# Designing a minibinder against a Luteolibacter DUF2190 family protein

The target is a DUF2190 family protein from Luteolibacter, possibly a single domain of it. The site considered here spans several strands and their adjoining loops.

Target sequence: METYQDTPYHPFKEAVLDALLNKEGYLVELGTAADTVQIATSANNAIGVVAEKQEGNSHVTIRLLGKGGTVKVVAGGVIAKGGNVIWGTGGKVVNSATGNTIGRKLTQGNSADGDVIEIVDAFRTLA

Starting binder, 82 residues: DSDPNYVDEFVIYMVDKNDNLVGWMVVELDGNEIKILFVDGMELPEKALRKVKRIVRRRRSGKIKVDEKYVVYVFRVRRRRQ

Structure prediction before any mutation:
């Protein structure tokens, strides 16, 4: 039986071939060319996270944000369990008490820069 | 390779010679059972489908060529078990 379901994944092209190599867990935004993505450059532009990238493949699997569930992201610094996260420099996530948050950290312990963490995928605006 | 807190899911997509996405699908591997979660525009010849299923059952990412016209990519992703 075939059924249609809303999926949190979508393939996109890289703006530059292999620019997202080894960038699983990093935030991406729409690029200027059709159907492309690139590392997110601001808090309000992120649409998803690199889920899977293979060298030499112009298409990458993006896990779209706002679909619920949990998603693996790369931390750009110290984030405690339950901490709210926003876009950080280079497409990592950082803890913030304000702004357009993209989730809360689920994983135990404090992260460090470069750690893969898991967050609840839920948008909130914190004043 | 298996973590009881995670489920293996795979995003599978077909790209033509011009790098255009022709179709794609998402499947879940539960034990040895492959469940189709989503399909958009993808229809594979039976031979190619068997090769894709083999890659999925081995819990790997990979690619296959189809009829000198298309490349099918299989990407292993993981989702926290609910």
């Amino acid at each position: 039986m075939e059924t249609y379901q809303d999926t949190p994944y979508h393939p996109f092209k890289e703006a530059v071939l292999d620019a997202l190599l080894n960038k699983e867990g990093y935030l991406v935004e729409l690029g200027t060319a059709a159907d492309t993505v690139q590392i997110a450059t601001s808090a309000n532009n992120a649409i998803g996270v690199v889920a899977e990238k293979q060298e030499g493949n112009s298409h990458v699997t993006i896990r779209l944000l706002g679909k619920g569930g949990t998603v693996k992201v790369v931390a750009g610094g110290v984030i405690a369990k339950g901490g709210n996260v926003i876009w950080g420099t280079g497409g990592k996530v950082v803890n913030s008490a304000t702004g357009n948050t993209i989730g809360r950290k689920l994983t135990q312990g404090n992260s460090a820069d470069g750690d893969v963490i898991e967050i609840v995928d839920a948008f909130r605006t914190l004043a | 390779d298996s973590d009881p807190n995670y489920v293996d899911e795979f995003v599978i997509y077909m790209v033509d010679k011009n790098d255009n996405l022709v179709g794609w699908m998402v499947v879940e591997l539960d034990g040895n059972e492959i469940k189709i979660l989503f399909v958009d525009g993808m229809e594979l010849p039976e031979k190619a489908l068997r090769k894709v299923k083999r890659i999925v059952r081995r819990r790997r990412s990979g690619k296959i060529k189809v009829d000198e016209k298309y490349v099918v990519y299989v990407f292993r992703v993981r989702r926290r078990r609910q």

The site includes target Thr7, Tyr9, His10 and Pro11 near the N-terminus, the stretch from Glu52 to Thr61, and Lys72, Leu106 and Glu118. All structures and outcomes here are computed, and none comes from an experiment. Mutations always refer to the binder, and each mutant is compared with the parent sequence, the best design up to that point. The starting binder cannot be placed reliably on the target.

## Binder strands 5 and 3 and the first loop

V77L lengthens a hydrophobic side chain in strand 5, where the valine has no dependable contacts. Predicted binding is unchanged. Leu77 lies against target Tyr9, Ala51 and Glu52, but this packing brings no evident advantage, and the valine stays.

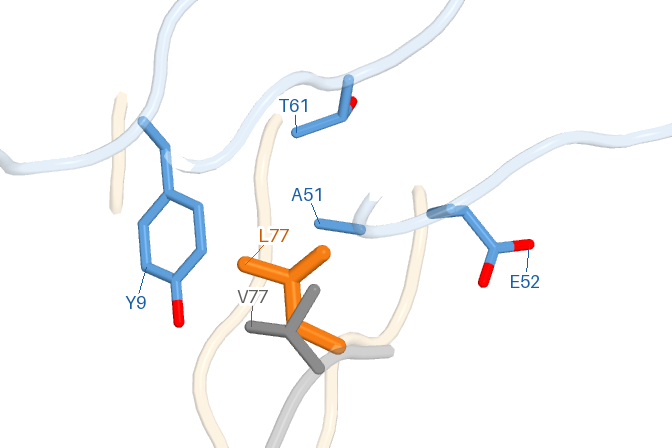
V77L beside target Tyr9, Ala51, Glu52 and Thr61, with the old side chain in gray, the new one in orange and target residues in blue. The close-ups each come from a single predicted structure, whose polar contacts are dashed; a bond that most other predictions lack is treated as absent in the text.

L21Y+F38L puts an aromatic ring in the loop after strand 1 and removes one from strand 3. Neither original residue has an established partner. The modelled interaction gets weaker. The mutant has no reliable placement either, so contacts cannot say which mutation is responsible.

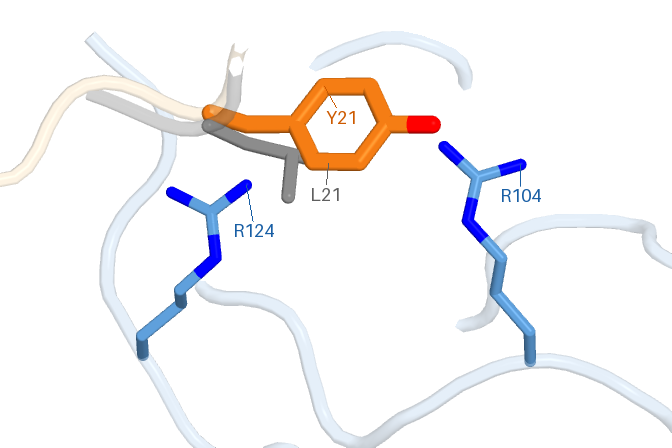
L21Y with target Arg104 and Arg124, the old binder superimposed on the new pose.

Y73I+F75L replaces two strand 5 aromatics, both without known contacts, with aliphatic residues. Predicted binding stays about level. The binding mode remains uncertain, and the pair is not kept.

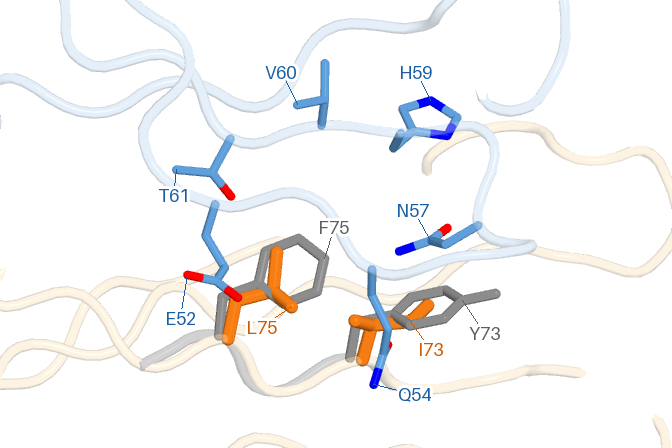
Y73I and F75L near target Glu52, Gln54, Asn57, His59 and Thr61.

D19N+F38L neutralizes a loop aspartate and again shrinks Phe38, neither of which has a settled position on the target. Predicted binding is reduced, and the complex is still ill defined. Both mutants containing F38L fare poorly, but each carries a second mutation that could be the cause.

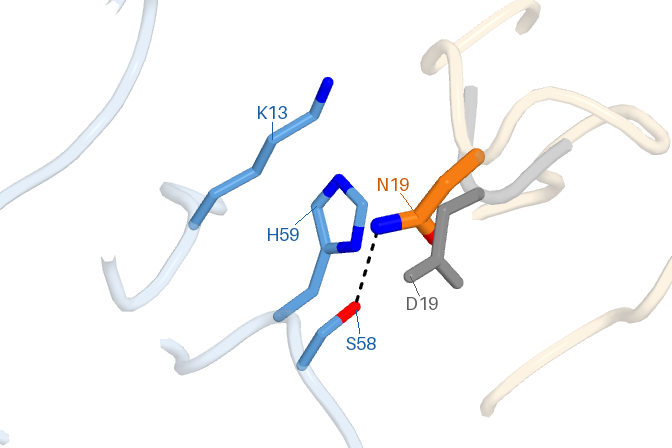
D19N near target Lys13, Ser58 and His59.

D19R+R80H reverses the charge at position 19 and swaps a strand 5 arginine for the shorter, mostly neutral histidine. The parent offers no trustworthy contacts for either. Here predicted binding is weaker. Either change in charge might matter, but no dependable structure emerges to test the idea.

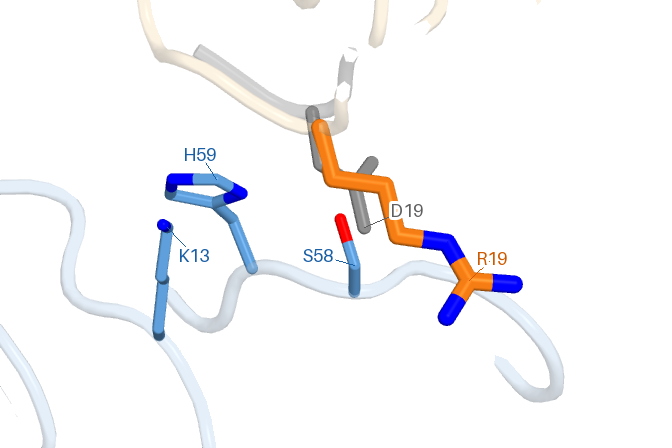
D19R near target Lys13, Ser58 and His59.

Y73F removes only the hydroxyl from Tyr73, whose partners are undetermined. The modelled interaction holds steady and the placement stays unresolved. The hydroxyl appears to contribute little in this background, and the parent is retained.

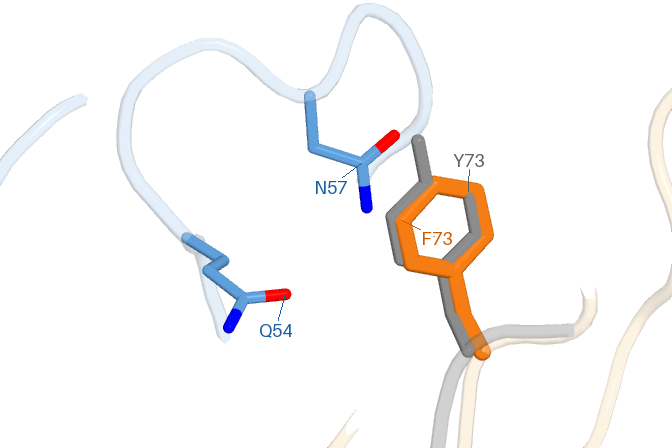
Y73F with target Gln54 and Asn57.

F38I, on its own, trades the still unplaced strand 3 ring for a β-branched side chain. Predicted binding drops. Isoleucine generally suits strands, so strand preference is an unlikely explanation, and the uncertain complex offers no other.

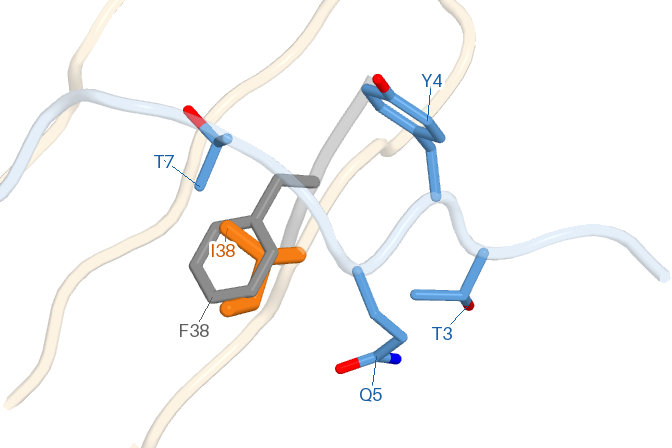
F38I beside target Thr3, Tyr4, Gln5 and Thr7.

L21D puts a carboxylate in place of a loop leucine with no assigned contacts. The result is a weaker modelled interaction, again without a clear binding mode. Since the mutant with tyrosine here also loses ground, the position may prefer a moderately sized aliphatic residue, though that mutant includes F38L.

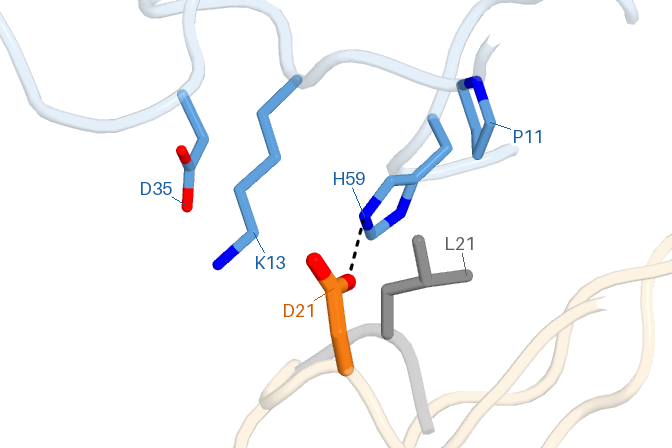
L21D near target Pro11, Lys13, Asp35 and His59.

## Binder strand 1 and the residues around it

V15I adds a methylene group to a strand 1 valine that has no defined partner. Predicted binding is improved, and the binder now takes a definite position, with Ile15 against target His59. Isoleucine keeps the β-branching of valine while reaching farther, which plausibly lets it cover the imidazole ring better. This mutant becomes the parent sequence.

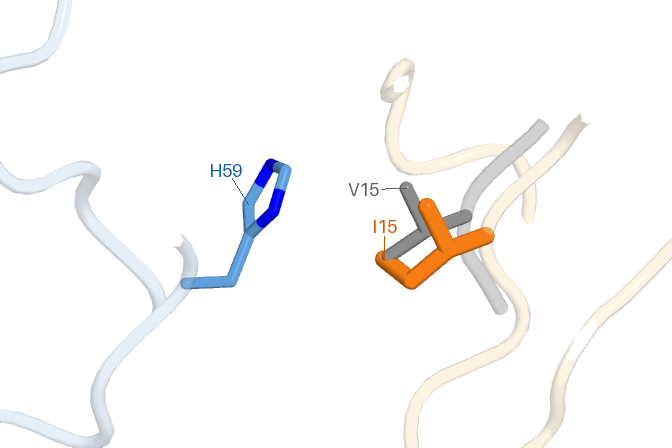
V15I next to target His59.

Y13S+F75K removes two aromatic rings. In the parent, binder Tyr13 rests on target Pro11, His59, Val60 and Thr61, and hydrogen bonds to the Val60 and Thr61 backbone as well as the Thr61 side chain. Binder Phe75 lies over target Glu52 and Gln54. Predicted binding is essentially unchanged.

Ser13 only grazes Pro11, while Lys75 keeps the phenylalanine's partners and adds a hydrogen bond to the His59 backbone. Binder Glu9 loses its hydrogen bond to target Tyr9. A gain at position 75 may offset a loss at 13, but the two cannot be separated, and neither is carried forward.

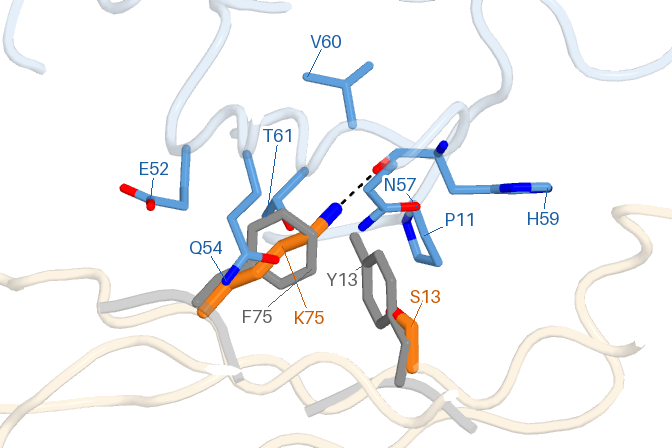
Y13S and F75K among target Pro11, Glu52, Gln54, His59, Val60 and Thr61.

F38H puts a smaller, polar ring in place of Phe38, which in this parent packs against target Gln5 and Thr7. The modelled interaction weakens, and the binder no longer has a reliable placement. This parent's binding mode seems easily disturbed, although the structure does not reveal how histidine upsets it.

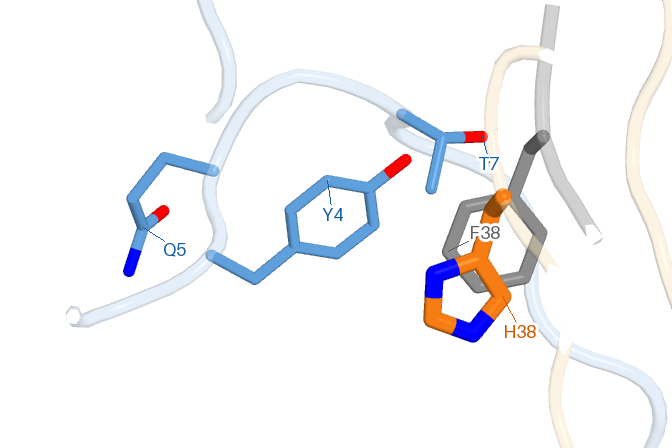
F38H with target Tyr4, Gln5 and Thr7.

## The target's Glu52 to Thr61 stretch

N20D+F75D introduces two carboxylates. Binder Asn20, in the loop, has no persistent contact with the target, and Phe75 covers target Glu52 and Gln54. Predicted binding is much stronger, and the mutant becomes the parent sequence.

Asp75 packs against target Glu52 and Thr61 and hydrogen bonds to Gln54 and Thr61, whereas Asp20 just brushes target Lys13. The surroundings shift too. Binder Ser61 settles against Glu52 and Gln54, and binder Tyr13 leaves target Val60 and gains a hydrogen bond to Asn57. The bond between binder Glu9 and target Tyr9 disappears.

A short hydrogen bond acceptor probably suits this polar patch better than a phenyl ring, even with Glu52 close by. Asp20 may add some attraction to Lys13, however, and neither mutation is tested alone.

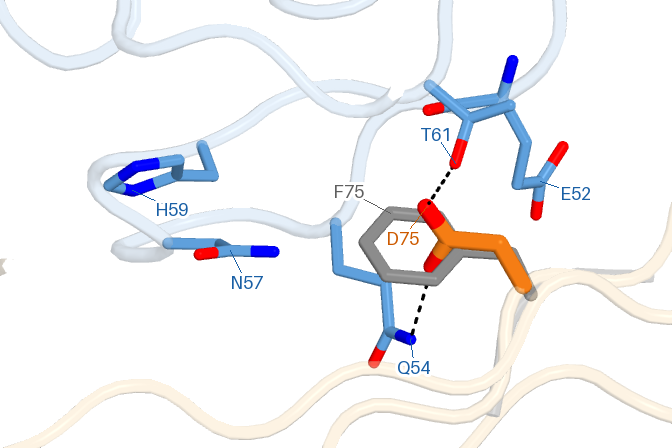
F75D among target Glu52, Gln54, Asn57, His59 and Thr61.

I15R replaces the isoleucine resting on target His59 with a long, charged side chain. Predicted binding is reduced. Arg15 still touches His59 and hydrogen bonds to target Ser58, and binder Tyr13 gains a bond to the His59 backbone. Added hydrogen bonds are evidently not enough. Taken with V15I, this suggests that the position favors a compact hydrophobic group slightly larger than valine. Ile15 stays.

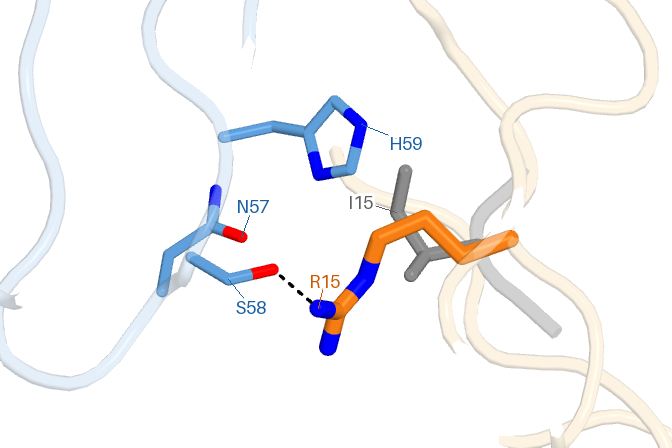
I15R beside target Asn57, Ser58 and His59.

## The Thr7 edge and binder strand 5

F38H+R76D combines the histidine substitution with a charge reversal in strand 5. Binder Phe38 now packs only on target Thr7, and Arg76 makes slight contact with target Glu52. The modelled interaction gets weaker.

Both new residues keep those contacts, but binder Ser61 no longer packs on Glu52. A second carboxylate beside Asp75 could repel that glutamate. F38H is also unfavorable alone in the previous parent, so either mutation may contribute, and both are dropped.

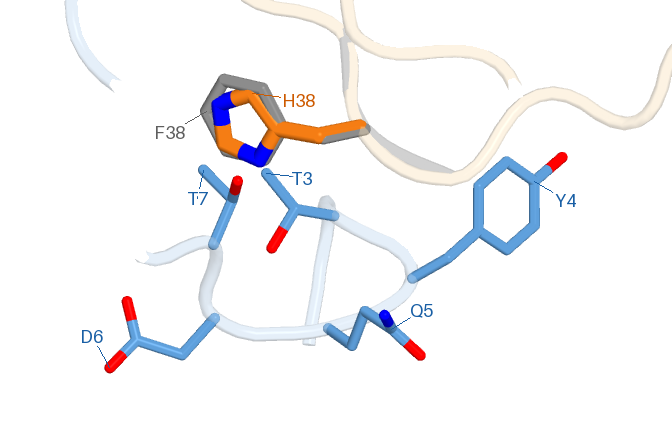
F38H near target Tyr4, Gln5, Asp6 and Thr7.

F38S replaces the ring on target Thr7 with a small hydroxyl-bearing side chain. This leaves predicted binding about where it was. Ser38 only skims target Tyr4, Gln5 and Thr7. Binder Leu37 comes into contact with Thr7 as binder Trp24 loses it, and binder Arg78 approaches the like-charged target Lys72.

The ring thus appears dispensable in this parent, perhaps because Leu37 compensates. The contacts do not explain why serine is tolerated when isoleucine and histidine fare worse, and those were tested in other backgrounds. Phe38 is retained.

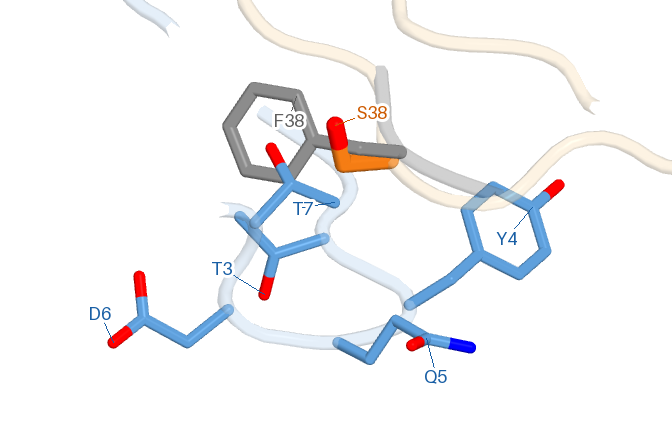
F38S near target Tyr4, Gln5, Asp6 and Thr7.

D75Q+R78V removes two charges from strand 5. Binder Asp75 packs on target Glu52 and Thr61 and hydrogen bonds to Gln54 and Thr61, while Arg78 is only marginally in touch with target Tyr9. Predicted binding is weaker, and the parent stands.

Gln75 preserves the aspartate's hydrogen bonds and also packs on Gln54, and Val78 grazes target Lys72. Binder Asp20 forms a salt bridge with target Lys13, and binder Tyr13 bonds to the His59 backbone. However, binder Val74 loses its backbone hydrogen bond to Gln54, binder Ser61 its packing on Glu52, and binder Tyr6 its packing on Lys72. The longer glutamine may push neighboring residues away from the target, though R78V could equally be responsible.

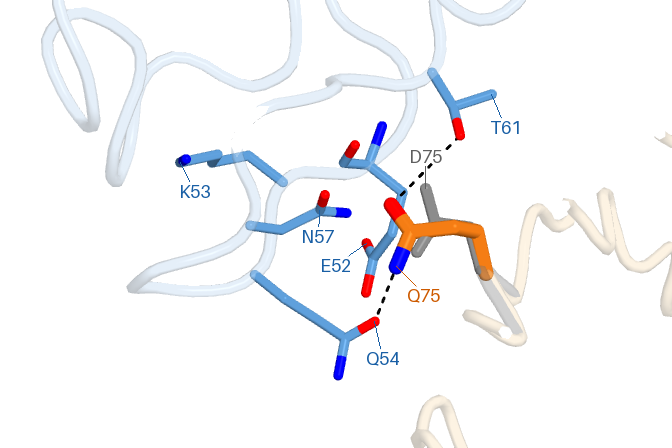
D75Q among target Glu52, Lys53, Gln54, Asn57 and Thr61.

## The complete interface

The best design is V15I+N20D+F75D. Its predicted binding is far stronger than that of the starting binder, and its interface is modelled with confidence.

Final sequence: DSDPNYVDEFVIYMIDKNDDLVGWMVVELDGNEIKILFVDGMELPEKALRKVKRIVRRRRSGKIKVDEKYVVYVDRVRRRRQ

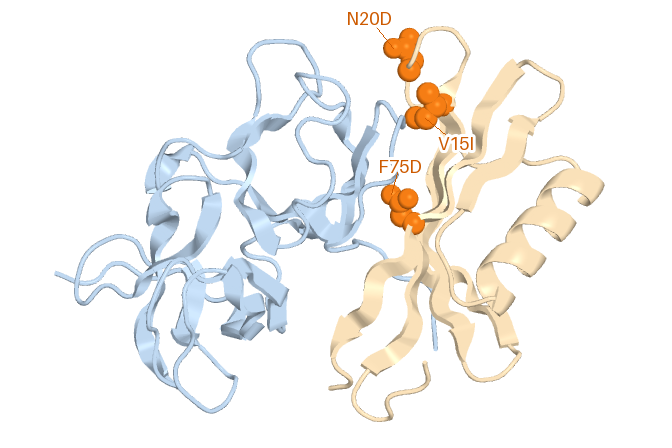
The whole final complex, with the target in pale blue, the binder in pale orange and side chains that differ from the start as orange spheres.

## What the target wants from a binder

The predictions favor a compact hydrophobic residue at binder position 15, with isoleucine preferred to valine or arginine against target His59. They also favor a short polar residue at 75 that hydrogen bonds to target Gln54 and Thr61, although the evidence for Asp75 is shared with Asp20. Around it, the binder's Gly62 and Val74 backbones bond to Gln54, and binder Ser61 bonds to target Glu52.

Aromatic and aliphatic side chains cover the target's N-terminal stretch. Binder Trp24 spans Thr7, Tyr9, His10 and Pro11, with Val26 and Phe38 on Thr7, Val11 and Val77 on Tyr9, and Tyr13 and Leu21 on Pro11. Polar contacts flank this surface: binder Asp19 bonds to target Lys13 and Ser58, and binder Tyr6 and Arg80 engage target Glu118 through a hydrogen bond and a salt bridge. Most of these roles are inferred from the modelled complex and are not tested by single mutations.

The predictions argue against arginine at 15, aspartate at 21, and isoleucine or histidine at 38. Paired mutants also suggest caution about removing Asp19, placing an acid at 76 or lengthening residue 75. Extra hydrogen bonds or salt bridges alone do not ensure stronger predicted binding, especially when the contacts around target Glu52 and Gln54 loosen.